The target was a DUF6465 family protein from unclassified Butyrivibrio, possibly a single domain of it.

Target sequence: MAGKKSPATAPAKKADDLQASVELQYAGKSISYDDMVESARQYWTKDLGHKIDELKSLELYVKPEEDRVYYVANGKEVGSSTL

Starting antibody Fv, with each chain numbered sequentially: VH: DVQLQESGPSLVKPSQTLSLTCSVTGDSITHNPWSWIRKFPGNRLEYMGYVEVDGSTKYNPSLKSRISITRDTSKNQYYLDLNSVTTEDTATYYCANVPGDYWGQGTLVTVSA VL: DIVLTQSPATLSVTPGNSVSLSCRASQSIDDYLHWYQQKSHESPRLLIKAADTLLSGIPSRFSGSGSGTDFTLSINSVETEDFGMYFCQQRDSWPWTFGGGTKLEIK

Backbone model:
Amino acid sequence: MAGKKSPATAPAKKADDLQASVELQYAGKSISYDDMVESARQYWTKDLGHKIDELKSLELYVKPEEDRVYYVANGKEVGSSTL
Amino acid sequence: DVQLQESGPSLVKPSQTLSLTCSVTGDSITHNPWSWIRKFPGNRLEYMGYVEVDGSTKYNPSLKSRISITRDTSKNQYYLDLNSVTTEDTATYYCANVPGDYWGQGTLVTVSA
Amino acid sequence: DIVLTQSPATLSVTPGNSVSLSCRASQSIDDYLHWYQQKSHESPRLLIKAADTLLSGIPSRFSGSGSGTDFTLSINSVETEDFGMYFCQQRDSWPWTFGGGTKLEIK
């Protein structure tokens, strides 16, 4: 984890002046929207060896019952990692 | 624990196709992209190519159209086919996941008349 | 293709001393550099991802640094199990390429 994220940088969607945040809490864990996006960026770059500017779209499928997040990058499944 | 094991012939004649199998246990091959890497005599490593989760492939241009990497998800195996081999293809062949944290033990393939 | 030049080719060290291994890229690769260890008759073992990220289970005496073209793998207080080959690999541009290796041997 790069460990340099800020919660203030994690709006979930474009909305009229709305500032929002998301915190996933389960099994004693607390994982922010920013944490999940950063994990995907780390997976894309550090694990797969791709460039950050090649990541044009990202969808995360979070499965707490499996303790995993599955990544879809640029419309394609690219793998998963542990939450 | 994820484990990878290469299998296939140790001796191949020039002009034949080198065919290797990687058997994966401990995780589904649909969870990661998977690669083949080889090490030539003299300690030179070459990243041969990989198959992505969606089944698409990326190959080292040095191998041109000689290489094919395929999968059988029902057997949890993936494969290397390298056609038209020469003695210059003599190497130890490794399977690995693309992140690079799981490797097979490697298998030496000698190409000799 | 991006060429990675590793130096020295061979490094002799007495256990307990510290060493640094160099990897230099022919063009900037930002931090897209991995370090592997390979002992005799074993497969490569990934030590460090993206220049400085130590993998789980790798002893903390290993560390990596650098960005751009110049990268260093450091081993603080070398132990006898550390002897073997060390390779860098870039993942900036396809095809991904490896350096020629540094042999770490007992002095």

All structures and binding effects described here were computed, and would need to be confirmed by experiment.

## Round 1: heavy 54 and light 91

Heavy D54L + light R91F was predicted to weaken binding greatly. Heavy D54 had formed a salt bridge with target K76, and light R91 a hydrogen bond to the backbone of target D47. Neither hydrophobic replacement could supply those interactions, and the variant could not be placed reliably. The starting Fv remained the working design.

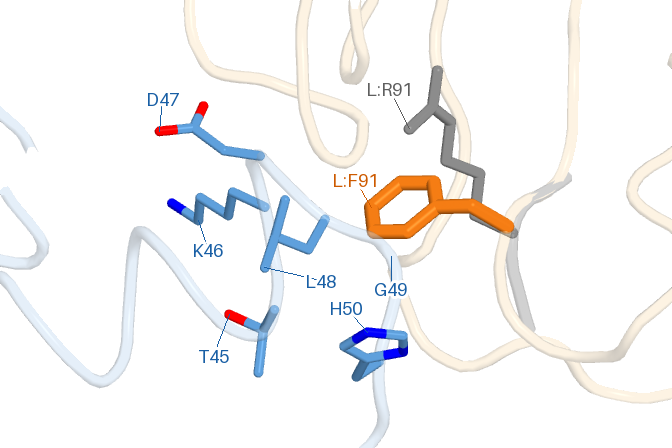
Light R91F laid onto the earlier pose near target K46, D47 and L48, with the old side chain gray, the new one orange and target residues blue. Each close-up shows one of several predicted models, with close polar atoms joined by dashes; some don't hold up in repeat predictions, and the text doesn't count them.

## Round 2: heavy 53

Heavy V53F underperformed in silico and was discarded. The valine, in CDR-H2, had rested against the target strand residues E77 and V78, whereas phenylalanine gave no dependable binding mode. The ring may have been too large for a space that suited a short, branched side chain.

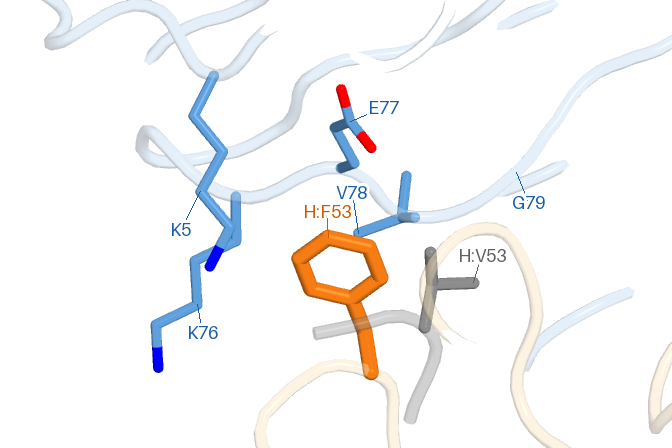
Heavy V53F beside target K76, E77, V78 and G79.

## Round 3: heavy 53 and light 92

The predicted effect of heavy V53S + light D92H was negative, and neither mutation was kept. Serine offered less nonpolar surface to target E77 and V78, while histidine removed the charge that had paired light D92 with target K51. Either loss could explain why the modelled complex became uncertain.

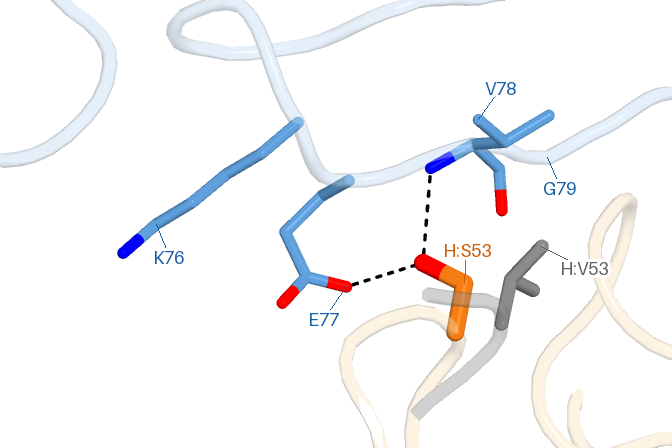
Heavy V53S beside target K76, E77, V78 and G79.

## Round 4: light 32

Light Y32T was predicted to strengthen binding greatly and entered the working design. In CDR-L1, the tyrosine had lain against target T45. Threonine instead packed against the neighbouring helix residue K46 and hydrogen-bonded to it, suggesting that a compact hydroxyl-bearing side chain fitted this lysine better. Elsewhere, heavy H31 gained packing and a hydrogen bond with target E77, so the benefit may have extended across the interface.

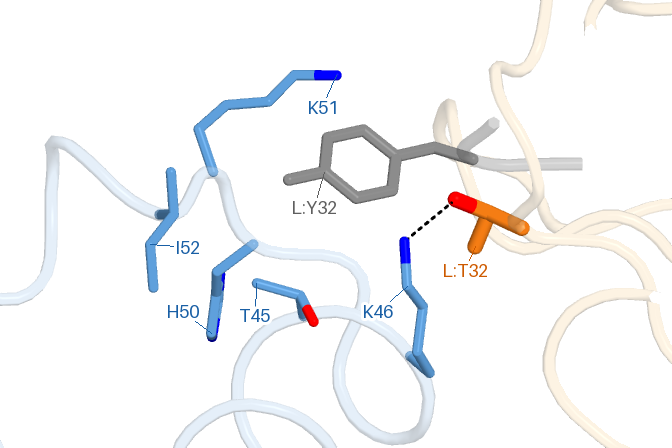
Light Y32T near target T45, K46, H50 and K51.

## Round 5: heavy 33 and light 92

Heavy P33Y + light D92N underperformed the working design in silico and was set aside. The proline had only grazed target Y43, L48, V78 and G79; tyrosine packed against target L48 and H50 and hydrogen-bonded to the latter. However, the neutral light N92 scarcely reached target K51, and hydrogen bonds were lost from heavy H31 to target E77 and from heavy N32 to target S80. These losses apparently outweighed the new contacts.

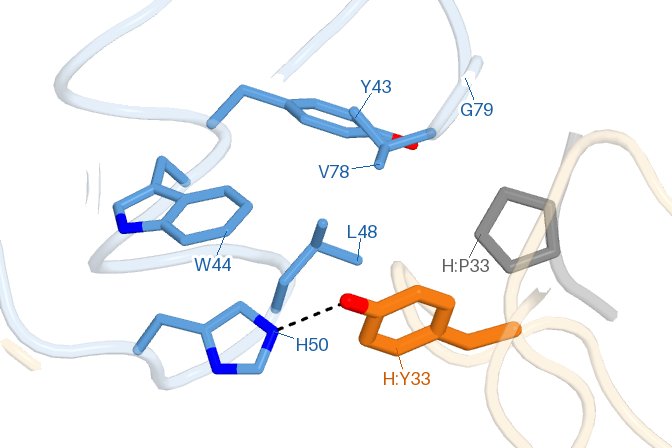
Heavy P33Y among target Y43, L48, H50, V78 and G79.

## Round 6: heavy 32

Heavy N32D was predicted to weaken binding and was not retained. The asparagine had hydrogen-bonded to both the backbone and side chain of target S80. Aspartate, which lacks the amide's hydrogen-bond donor, bonded to target Y43 instead. Heavy H31 exchanged its contacts with target E77 for new ones with R68, Y70 and the S80 backbone, and light T32 lost its hydrogen bond to target K46.

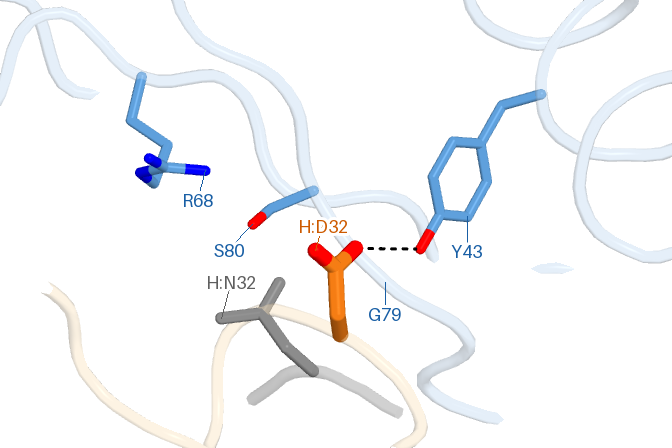
Heavy N32D near target Y43, R68 and S80.

## Round 7: heavy 53

Heavy V53F, now tested alongside light T32, had a strongly negative predicted effect. Valine's packing against target E77 and V78 again gave way to an unresolved binding mode. The gain in the light chain had evidently not made the ring acceptable, and valine stayed.

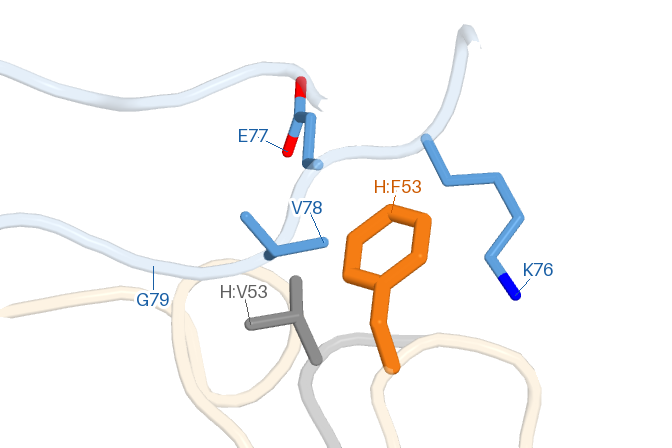
Heavy V53F next to target K76, E77 and V78.

## Round 8: heavy 52 and 57

Heavy E52A + T57A outperformed the working design in silico, and both mutations were carried forward. Neither CDR-H2 position made a persistent contact with the target before or after, so direct contacts did not explain the gain. An indirect effect on loop shape or charge was possible, but the two substitutions were never tested separately.

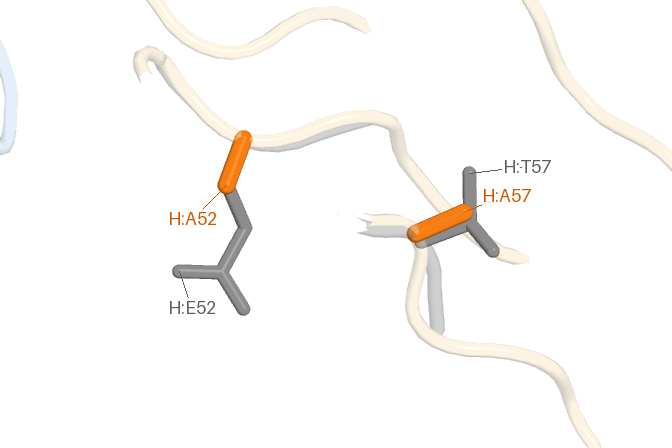
Heavy E52A + T57A, with no target residue close enough to be drawn.

## Round 9: heavy 32

With those alanines in place, heavy N32D underperformed in silico and was dropped. Aspartate again traded the hydrogen bonds with target S80 for bonding to Y43, and heavy H31 turned from target E77 toward R68 and Y70. This time the salt bridge between heavy D54 and target K76 was also lost. The repeated pattern suggested that asparagine helped to position the heavy chain along the target's strands.

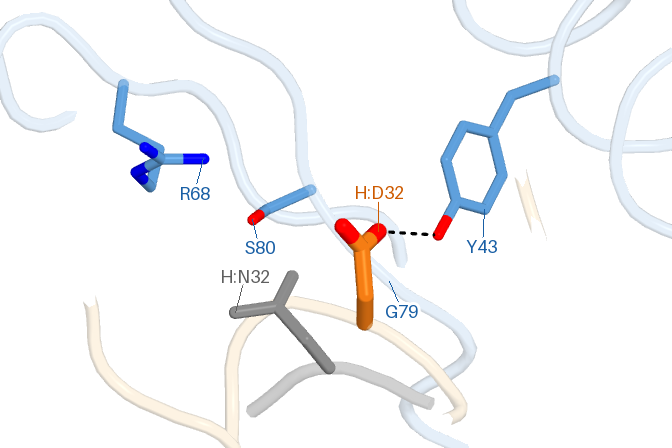
Heavy N32D with target Y43, R68, G79 and S80.

## Round 10: heavy 53 and light 31

Heavy V53M + light D31W was predicted to weaken binding sharply and was rejected. Methionine put a longer, flexible side chain where valine had met target E77 and V78, and tryptophan removed the salt bridge from light D31 to target K46. No trustworthy complex emerged, and the damage could not be assigned to either mutation alone.

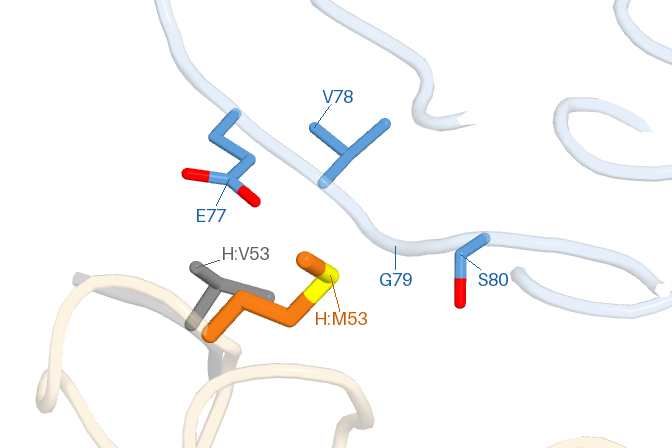
Heavy V53M laid onto the earlier pose near target E77, V78, G79 and S80.

## Round 11: heavy 98 and light 32

For heavy V98I + light T32E, the predicted effect was strongly negative, leaving the working design unchanged. Heavy V98, in CDR-H3, had only brushed target D47 and L48, while light T32 had packed and hydrogen-bonded with target K46. Glutamate might in principle have paired with that lysine, but the variant found no reliable orientation. Added length at either position may have been responsible.

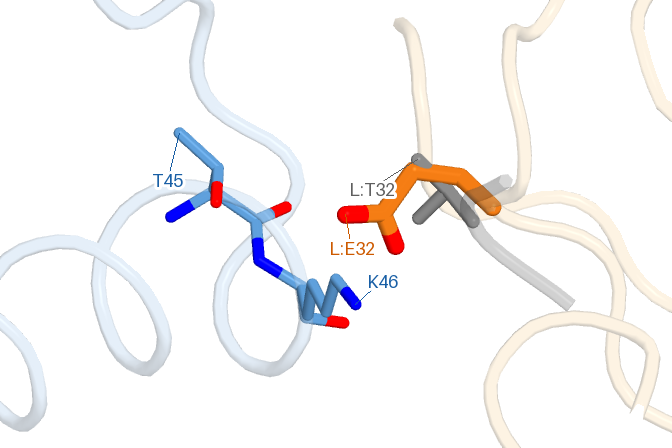
Light T32E beside target T45 and K46.

## Round 12: light 30 and 31

Light D30T + D31F underperformed by a wide margin in silico, and both aspartates were retained. Light D30 had lain at the edge of contact with target K46, and light D31 had formed a salt bridge with it. The variant's placement was uncertain, plausibly because the lysine had lost its neighbouring negative charges.

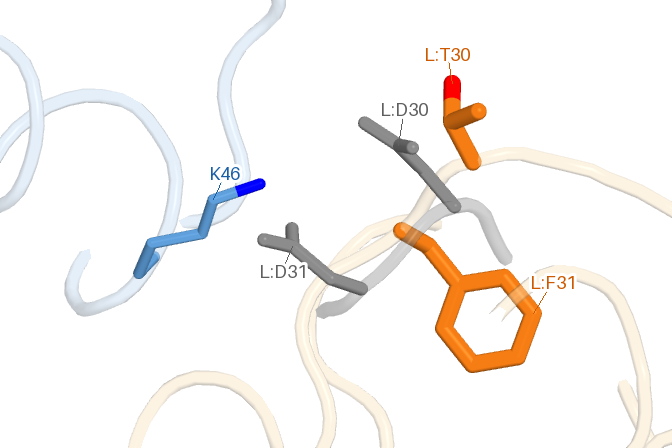
Light D30T + D31F laid onto the earlier pose near target K46.

## Round 13: light 32

Light T32Y, a return to the starting residue, was predicted to weaken binding greatly and was not adopted. The threonine's packing and hydrogen bond with target K46 were replaced by no clear binding mode. This agreed with round 4: both residues carry a hydroxyl, but tyrosine probably held it too far out on too bulky a side chain.

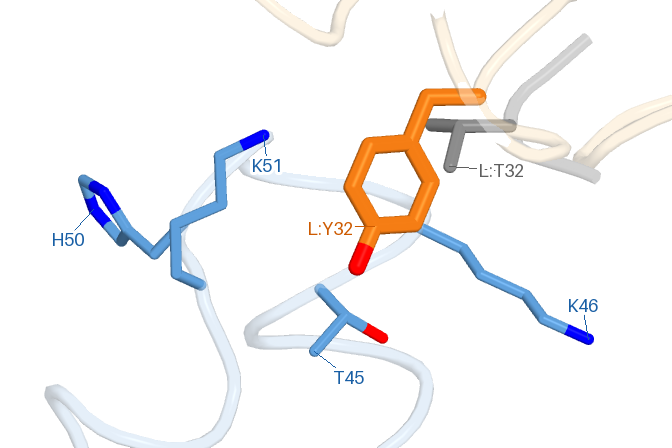
Light T32Y near target T45, K46, H50 and K51.

## Round 14: light 34

The predicted effect of light H34F was large and negative, so histidine was kept. It had packed against target K46 and hydrogen-bonded to its backbone. Phenylalanine preserved an aromatic ring but lacked the polar nitrogens, and the complex could not be modelled with confidence. The backbone hydrogen bond therefore seemed important, although the slightly larger ring may also have mattered.

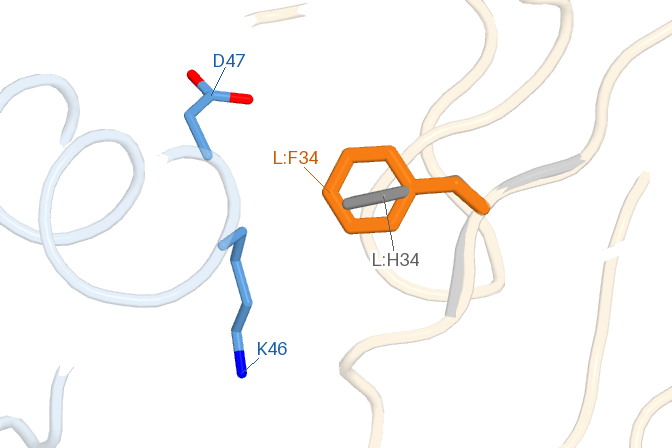
Light H34F laid onto the earlier pose beside target K46 and D47.

## Round 15: heavy 27

Heavy D27L was predicted to strengthen binding and joined the working design. The aspartate, in CDR-H1, had made only marginal contact with target R68 despite their opposite charges, whereas leucine packed against it. Arginine has an aliphatic stem and a flat head, and covering such surface was probably worth more than a charge that formed no salt bridge.

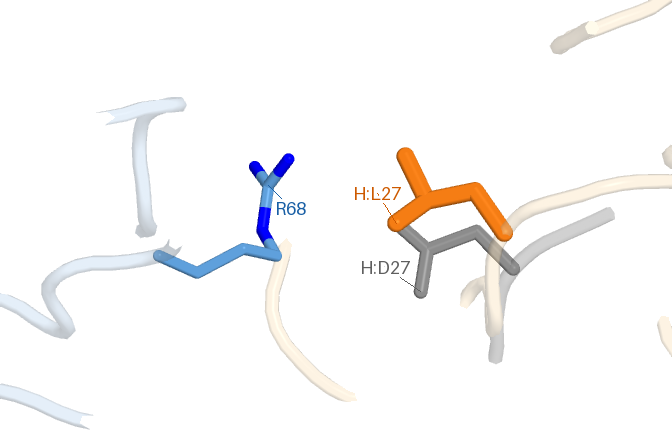
Heavy D27L beside target R68.

## Round 16: heavy 99 and light 31

Heavy P99N + light D31T underperformed in silico and was not carried forward. The proline had packed against target D47; asparagine instead met target Y43 and hydrogen-bonded to the S80 backbone. At light 31, the salt bridge to target K46 became a hydrogen bond. Light D30 took up a salt bridge with that lysine and light R91 gained packing on target D47, but these adjustments apparently did not compensate. Losing proline's rigidity may also have contributed.

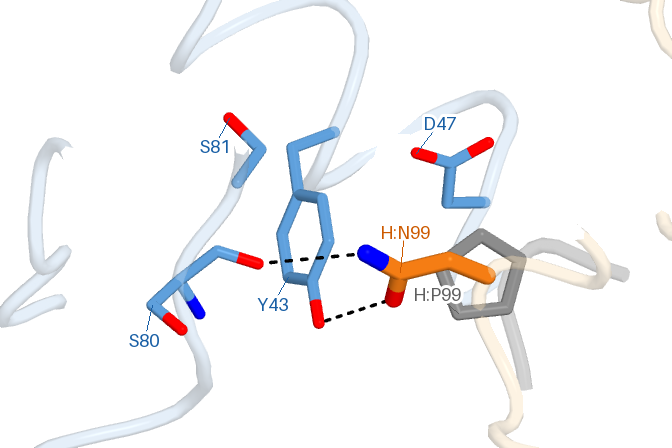
Heavy P99N near target Y43, D47 and S80.

## Round 17: heavy 32

Heavy N32G had a strongly negative predicted effect and was discarded. Glycine removed the side chain at the position that had hydrogen-bonded to target S80, probably loosening CDR-H1 as well, and no convincing complex was obtained. Together with the aspartate variants, this pointed to a need for the amide itself.

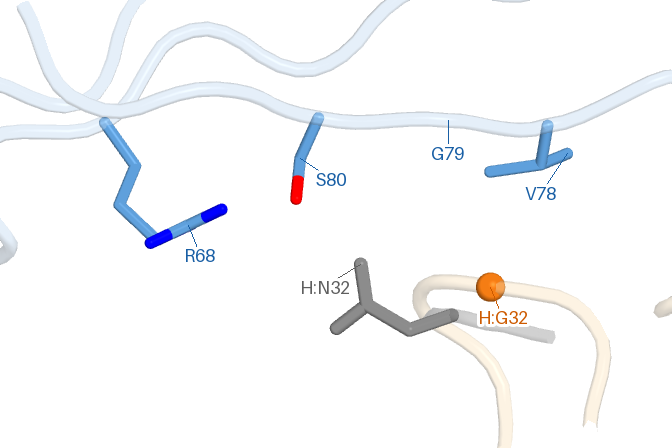
Heavy N32G near target R68, V78, G79 and S80.

## Round 18: light 32

Light T32S was predicted to weaken binding, and threonine was retained. Serine preserved the hydrogen bond to target K46 but lost the packing against it. Because the two residues differ only by a methyl group, that small nonpolar contact appeared to be part of threonine's advantage.

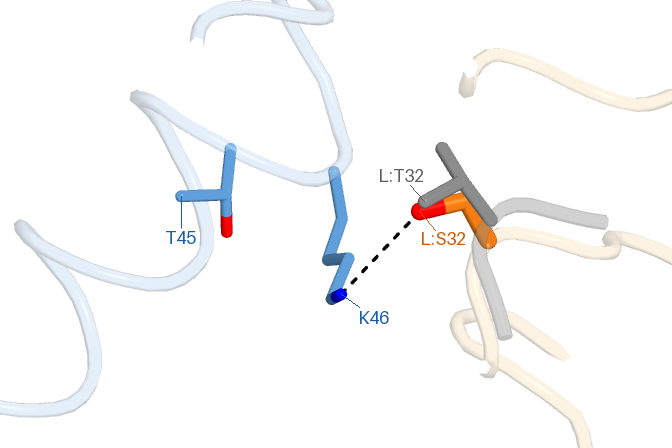
Light T32S beside target T45 and K46.

## The final design and the target's preferences

The best design was the one reached in round 15, carrying heavy D27L + E52A + T57A and light Y32T. It far outperformed the starting Fv in silico, and its interface was predicted with confidence.

Final sequence: VH: DVQLQESGPSLVKPSQTLSLTCSVTGLSITHNPWSWIRKFPGNRLEYMGYVAVDGSAKYNPSLKSRISITRDTSKNQYYLDLNSVTTEDTATYYCANVPGDYWGQGTLVTVSA VL: DIVLTQSPATLSVTPGNSVSLSCRASQSIDDTLHWYQQKSHESPRLLIKAADTLLSGIPSRFSGSGSGTDFTLSINSVETEDFGMYFCQQRDSWPWTFGGGTKLEIK

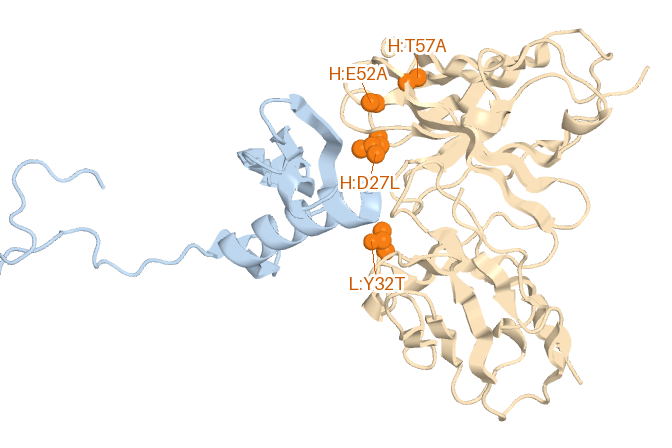
The whole final complex, with the target pale blue, the binder pale orange and side chains that differ from the start shown as orange spheres.

On the target's helix and adjoining loop, the predictions favored surrounding K46 with complementary light-chain residues: an acid at 31, threonine at 32 for both hydrogen bonding and packing, histidine at 34 for the backbone, and A50 for further packing. Target D47 was held by a salt bridge from light K49, a backbone hydrogen bond from light R91 and packing from heavy P99. Light W96 covered target L48, and light D92 paired with target K51. Of these residues, only light T32 and H34 were probed by single mutations.

Along the target's strands, the predictions favored an amide at heavy 32 for S80, a compact hydrophobic residue at heavy 53 for E77 and V78, and leucine over aspartate at heavy 27 for R68. Heavy H31 engaged target Y70 and E77, and heavy D54 supplied an acid for target K76. Alanines at heavy 52 and 57 were favored as a pair, without direct contact.

The predictions disfavored aromatic rings at heavy 53 and light 32, and the loss of hydrogen-bonding groups at heavy 32 and light 34. Every variant that removed an acid paired with a target lysine also fared worse, although each carried a second mutation. New contacts were generally not enough when they displaced established ones.